Interviewer: The target is a DUF2794 domain-containing protein from Alphaproteobacteria.

Target sequence: MAENTHRITPPEPRIAFHKTELQPILDVYGRLVMAGKARDYAIGMHKDVAIFAIFRRHAENPTWRIEKQPHLANMQGQYVVYGQAGQVLRRGRELAQVLRVFDRSRFRVIE

Starting binder: MSRALKLFKKFYEKYRDKLEGLKKSNFEILYFIFLNLFEQYGGDEEKFEKEVEEFFELFFFAYQ

Computed backbone of the complex, before any changes:
Amino acid sequence: MAENTHRITPPEPRIAFHKTELQPILDVYGRLVMAGKARDYAIGMHKDVAIFAIFRRHAENPTWRIEKQPHLANMQGQYVVYGQAGQVLRRGRELAQVLRVFDRSRFRVIE
Amino acid sequence: MSRALKLFKKFYEKYRDKLEGLKKSNFEILYFIFLNLFEQYGGDEEKFEKEVEEFFELFFFAYQ
């Protein structure tokens, strides 16, 4: 966590999702709500990251976090989805590919 | 007409042009999320209205 020194400078700019990124994210969120797998969301805009958190219930921990981490854009990729335990479910440079972790076919584990 | 539908009609009048500009599938997504917000917040009119407006603004920003 940050140091407890006094701050004398203004807050730094925040990272946010662009409209072109929000469209596919909201498509996913809407489908999860329609399927009964999500009930709430939260948006975070921070110094180093933009976060779209998805909650199944009003809980302290989100079920999924979709993040944009621009400092990794030219490395393993700036987009990531974390699961409830904080594990990386998928990371990459293309948001649409990362969001495929939410595809219906990926959840066909039981029969 | 259910209470949720009556409240949606009020928001429809406020956001008519933007709502009528949505594709049907996007409108269905928005409506389901509206119903979800109503289930969670519909008992507190001021908070419910704030949550709906924040979501609609986000939604229209993304799709407009």

Designer: All structures and binding effects here are computed estimates, and only experiments could confirm them.

Interviewer: What happens with Y41H, in the binder's second helix?

Designer: The modelled interaction gets stronger. The binder's Tyr41 hydrogen-bonds to target Asp40, whereas histidine makes no steady contact in this variant. Meanwhile, binder Phe55 gains contact with target Tyr29, so the benefit may be indirect. This becomes the running best.

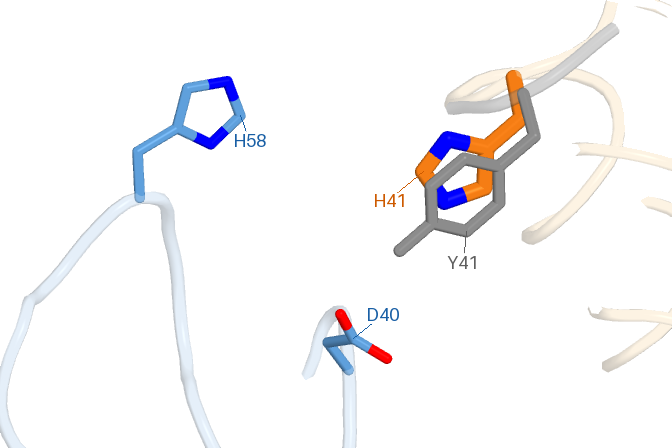
Y41H near target Asp40 and His58, with the old side chain in gray, the new one in orange and target residues in blue. Dashes in these pictures mark polar contacts in a single prediction; the discussion ignores those that don't recur across predictions.

Interviewer: And F55Q, in the third helix?

Designer: It is predicted to be very damaging. Binder Phe55 rests against target Leu26, Tyr29 and Tyr41, and with glutamine the model cannot place the binder reliably. A polar amide is probably a poor substitute for a ring on this hydrophobic patch.

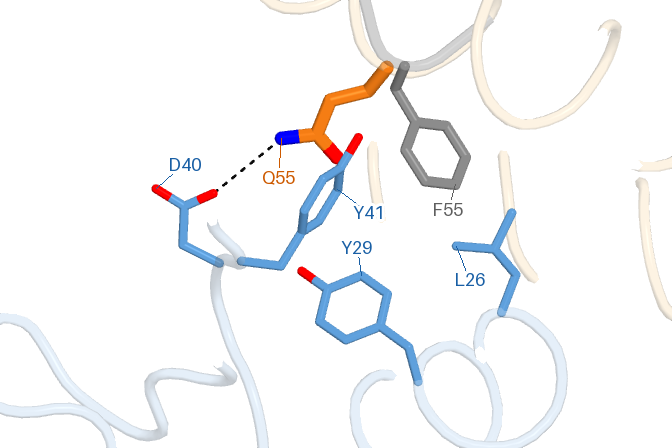
F55Q with target Leu26, Tyr29, Asp40 and Tyr41.

Interviewer: How does A62G fare, further along that helix?

Designer: It is far inferior by the score, with no dependable binding position. Binder Ala62 touches target Leu22 and hydrogen-bonds through its backbone to Gln23. Glycine removes the methyl group and tends to loosen helices, either of which could explain the loss.

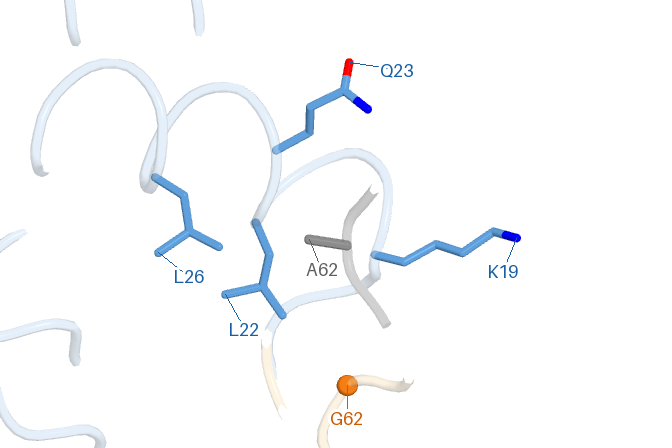
A62G laid onto the earlier design's pose, with target Lys19, Leu22, Gln23 and Leu26.

Interviewer: What about N36S, Q40D and F61T together?

Designer: That variant is much less likely to bind, by the model, and its placement is uncertain. Binder Asn36 and Gln40 both hydrogen-bond to the backbone of target Arg39, while Phe61 lies against target Lys19 and Leu22. Shorter side chains may fall short of these partners, but no single swap can be blamed.

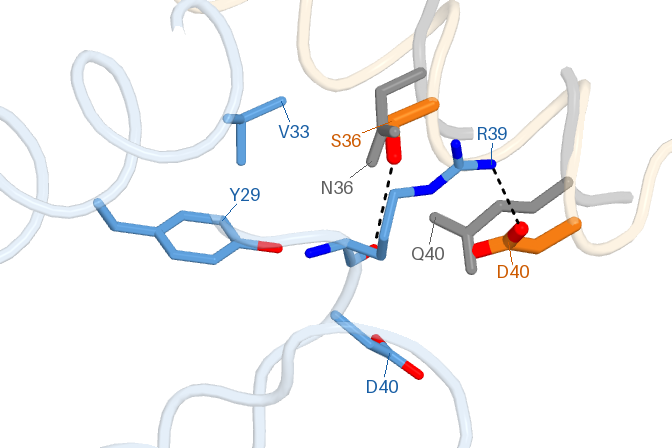
N36S and Q40D with target Tyr29, Val33, Arg39 and Asp40.

Interviewer: What does Y63F do, near the end of the third helix?

Designer: It is predicted to boost binding. Binder Tyr63 hydrogen-bonds to target Asp27 and to the backbone at Gln23 and Asp27. Phenylalanine gives up those bonds but keeps the ring against Gln23 and Leu26. The ring seems to be what matters, perhaps because the hydroxyl's bonds do not repay the cost of leaving water. The running best now carries Y41H and Y63F.

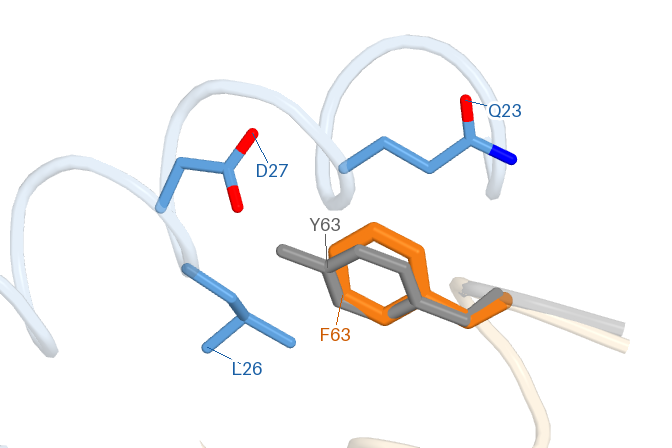
Y63F with target Gln23, Leu26 and Asp27.

Interviewer: And F59H, one helical turn earlier?

Designer: The modelled interaction gets much weaker, and no reliable pose emerges. Binder Phe59 only grazes target Leu26, so its target contacts hardly explain such a drop. It may help hold the binder's own helices together.

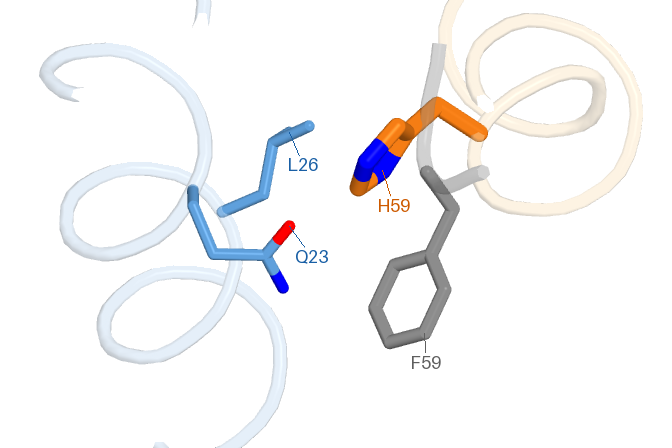
F59H with target Gln23 and Leu26.

Interviewer: What about F59I at the same position?

Designer: That is also far inferior by the score, again without a trustworthy pose. Isoleucine is hydrophobic, so that property alone is evidently insufficient beside target Leu26. The size and flat shape of phenylalanine may be needed.

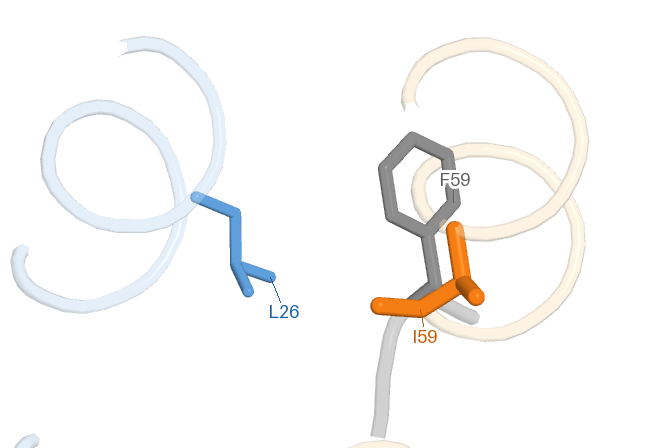
F59I with target Leu26.

Interviewer: How do E39D, F59L and A62I do in combination?

Designer: They are predicted to diminish binding sharply, leaving the complex poorly defined. Binder Glu39 forms a salt bridge with target Arg39, which aspartate may be too short to keep. Leucine removes the ring at 59, and isoleucine could crowd the spot where Ala62 meets target Leu22 and Gln23. Any of these might be responsible.

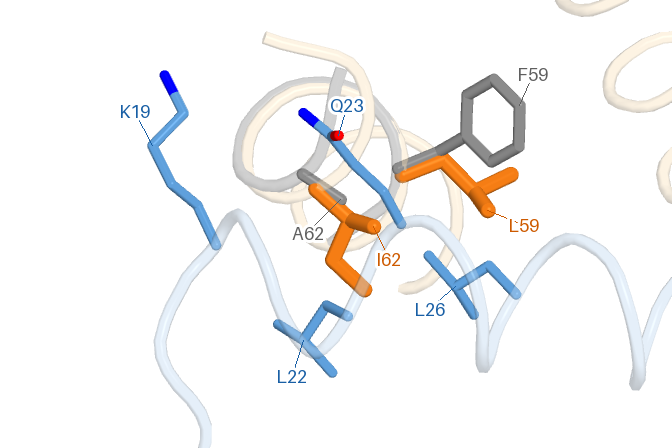
A62I and F59L laid onto the earlier design's pose, with target Lys19, Leu22, Gln23 and Leu26.

Interviewer: And I33R with E39K and F55I?

Designer: The model finds this variant much less likely to bind. At binder position 33, arginine trades hydrophobic contact with target Tyr29 and Val33 for hydrogen bonds to Tyr29 and the Arg39 backbone. Lysine at 39 loses the salt bridge, and isoleucine at 55 reaches only target Tyr41.

Binder Asn36 and Gln40 also lose their bonds to the Arg39 backbone. New contacts from binder Ile29 to target Gly30 and from Phe59 to Leu26 apparently cannot compensate.

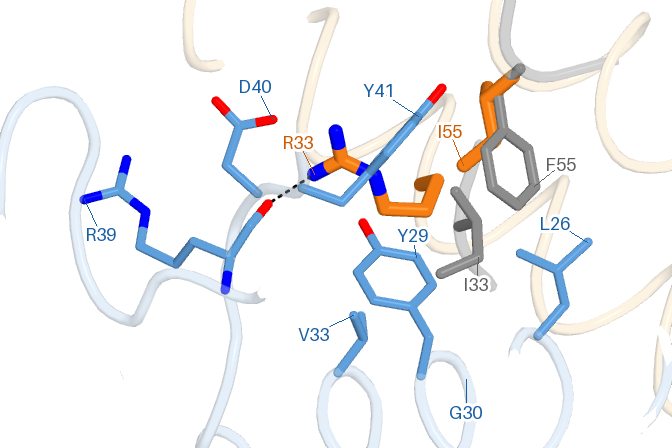
I33R and F55I with target Leu26, Tyr29, Gly30, Val33, Arg39, Asp40 and Tyr41.

Interviewer: What comes of I33T, F61W and Q64N?

Designer: Together they are predicted to be highly damaging. Threonine at 33 only brushes target Tyr29 and Val33. Tryptophan at 61 keeps the contacts with target Lys19 and Leu22, but in the binder's tail, the backbone hydrogen bond from position 64 to Lys19 disappears.

Although binder Ile29 gains target Gly30, binder Phe32 and Asn36 leave target Val33, and Leu58 leaves Leu22. The fit seems to loosen broadly, and the swaps' effects cannot be separated.

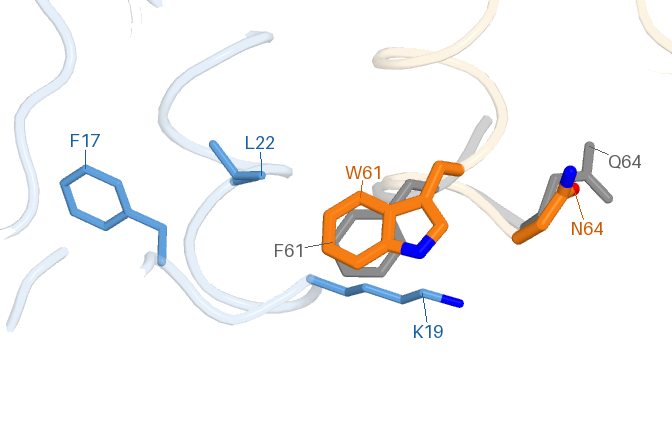
F61W and Q64N with target Phe17, Lys19 and Leu22.

Interviewer: What about L58K, in the third helix?

Designer: The modelled interaction becomes far weaker, with no convincing arrangement of the chains. Binder Leu58 nestles among target Leu22, Leu26, Tyr41 and Ile43. Lysine would bury a charge among those hydrophobic side chains, which is probably costly.

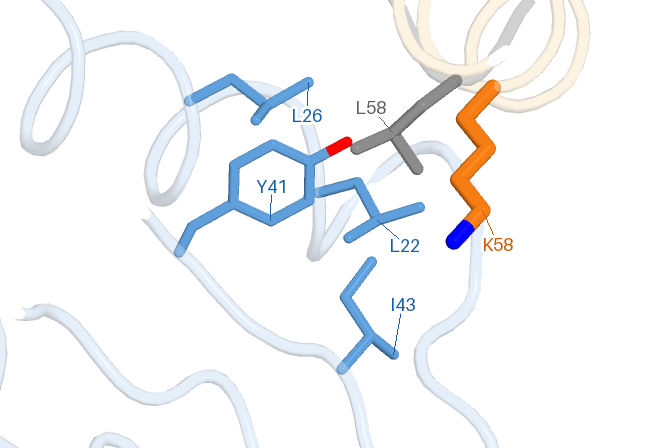
L58K laid onto the earlier design's pose, with target Leu22, Leu26, Tyr41 and Ile43.

Interviewer: And I33V alone, in the second helix?

Designer: It is superior by the score. Valine keeps isoleucine's contacts with target Tyr29 and Val33. Around it, binder Ile29 gains target Gly30, Asn36 leans on Arg39 and Phe59 settles against Leu26, while Phe32 loses target Val33 and Phe55 loses Leu26. A slightly smaller side chain that stays nonpolar may let the helices seat better. I33V joins the running best.

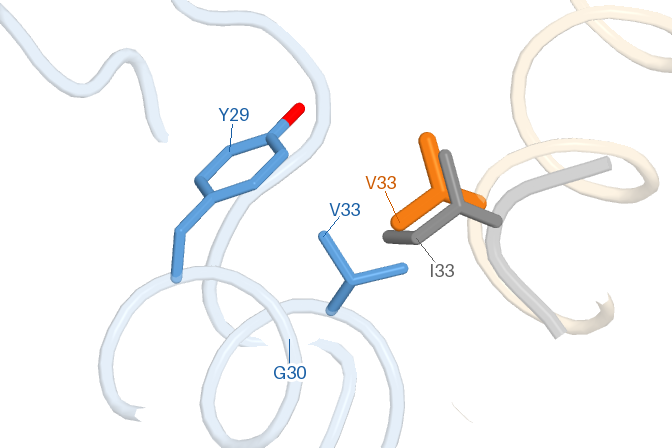
I33V with target Tyr29, Gly30 and Val33.

Interviewer: What does the neighboring swap F34H do?

Designer: It is predicted to diminish binding greatly, and the pose becomes unreliable. Binder Phe34 has no steady target contact, so the interface does not explain this. The ring may support the binder's own core.

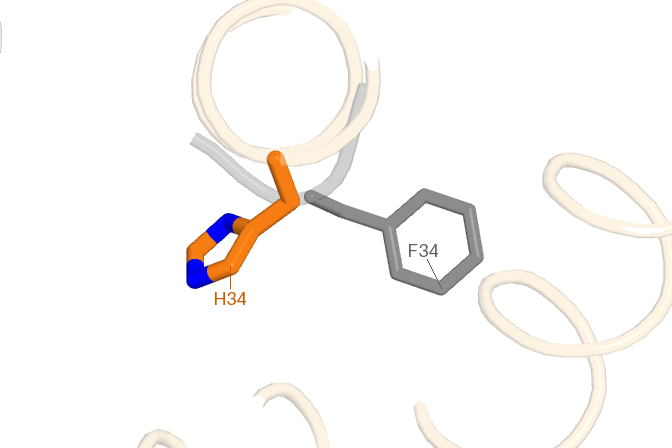
F34H laid onto the earlier design's pose, with no target residue close enough to be drawn.

Interviewer: How about E54Y, in the third helix?

Designer: That is predicted to be tolerated, with essentially no change. Binder Glu54 just skims target Tyr41, and tyrosine makes fuller contact with it. The added contact brings no clear benefit, so the running best keeps glutamate.

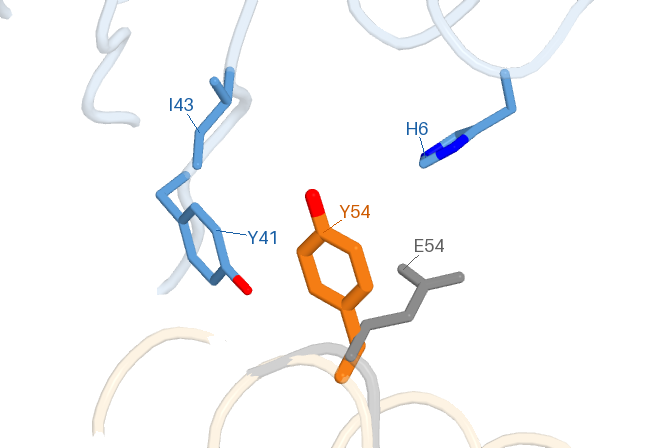
E54Y with target His6, Tyr41 and Ile43.

Interviewer: What happens to F59H now that the binder carries I33V?

Designer: Once more it is far inferior by the score, and the model cannot settle on a placement. Binder Phe59 now sits firmly against target Leu26, so the smaller, more polar histidine may disturb that contact as well as the binder's internal packing.

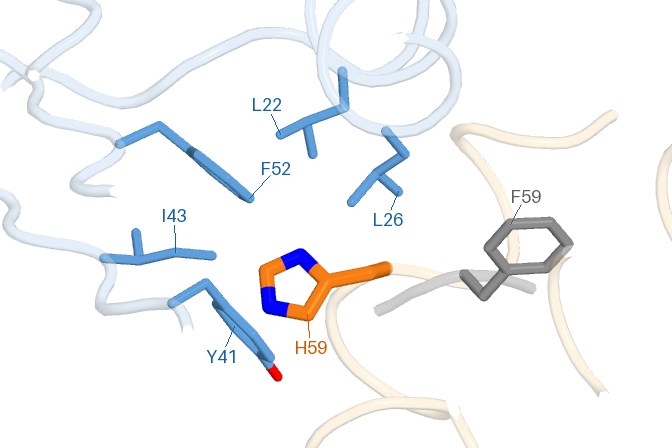
F59H laid onto the earlier design's pose, with target Leu22, Leu26, Tyr41, Ile43 and Phe52.

Interviewer: And Q40N, E51R and F61Y together?

Designer: The combination is predicted to be advantageous. At binder position 40, asparagine keeps the hydrogen bond to the target's Arg39 backbone, adds one to its side chain and touches His58. Binder Glu51 has no steady contact, but arginine there forms a salt bridge with target Asp40 and hydrogen-bonds to the backbone of target Tyr41.

Tyrosine at 61 stays against target Lys19 and Leu22 and adds a hydrogen bond to the Lys19 backbone. Binder Leu58 loses contact with target Tyr41. The new polar contacts plausibly outweigh that, though no swap can take individual credit. All three enter the running best.

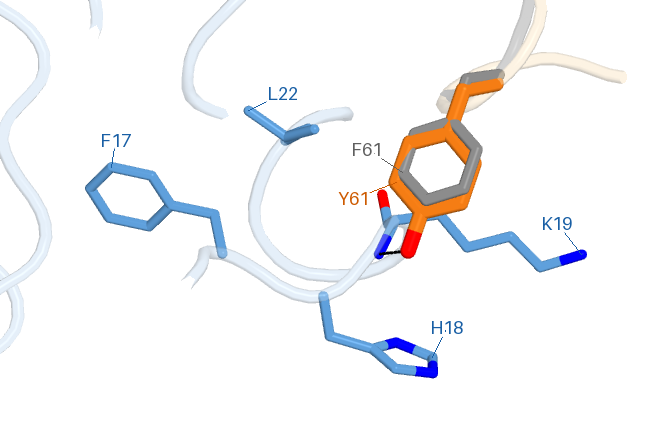
F61Y with target Phe17, His18, Lys19 and Leu22.

Interviewer: How does F34H fare in this background?

Designer: The variant is again much less likely to bind, by the model, and has no well-defined pose. Binder Phe34 still makes no steady target contact, which fits a structural role without proving it.

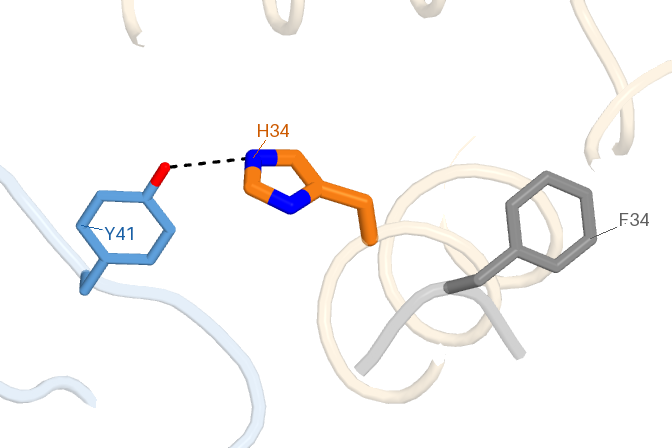
F34H with target Tyr41.

Interviewer: Which design is best overall?

Designer: The one carrying I33V, Q40N, Y41H, E51R, F61Y and Y63F. It is far superior to the start by the score, and its interface is predicted with confidence.

Its sequence is: MSRALKLFKKFYEKYRDKLEGLKKSNFEILYFVFLNLFENHGGDEEKFEKRVEEFFELFFYAFQ

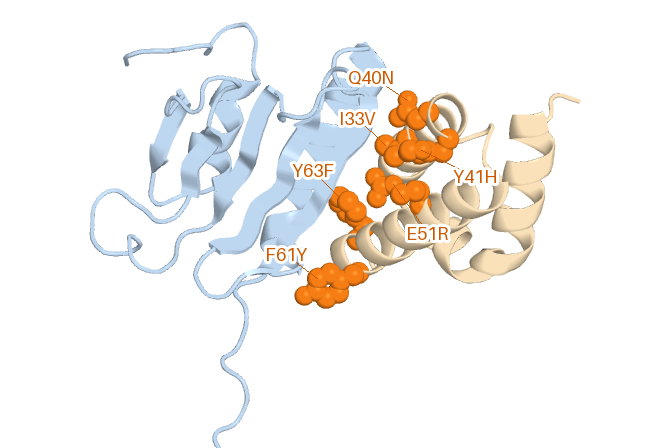
The whole final complex, with the target in pale blue, the binder in pale orange and side chains that differ from the start as orange spheres.

Interviewer: So what does this target want from a binder?

Designer: The predictions favor a hydrophobic center covering the target's helical face and adjoining strands. Binder Leu58 meets target Leu22, Leu26 and Ile43, Phe55 meets Tyr29 and Tyr41, and Phe59 and Phe63 lie against Leu26. Alanine suits position 62, and tyrosine fits at 61 beside target Lys19. On the second helix, valine at 33 covers target Tyr29 and Val33, while Phe32 meets Met34.

They also favor polar partners along the target's strand. Binder Asn36, Glu39 and Asn40 engage target Arg39, while Arg51 pairs with Asp40, to which His41 also hydrogen-bonds in the final design.

The predictions argue against polar or charged residues at binder positions 55 and 58, glycine at 62, and replacing Phe59 or Phe34, even though Phe34 makes no steady target contact. Extra contacts alone are no guarantee: tyrosine at 54 adds contact for no predicted gain, while phenylalanine at 63 sheds hydrogen bonds and is predicted to bind better.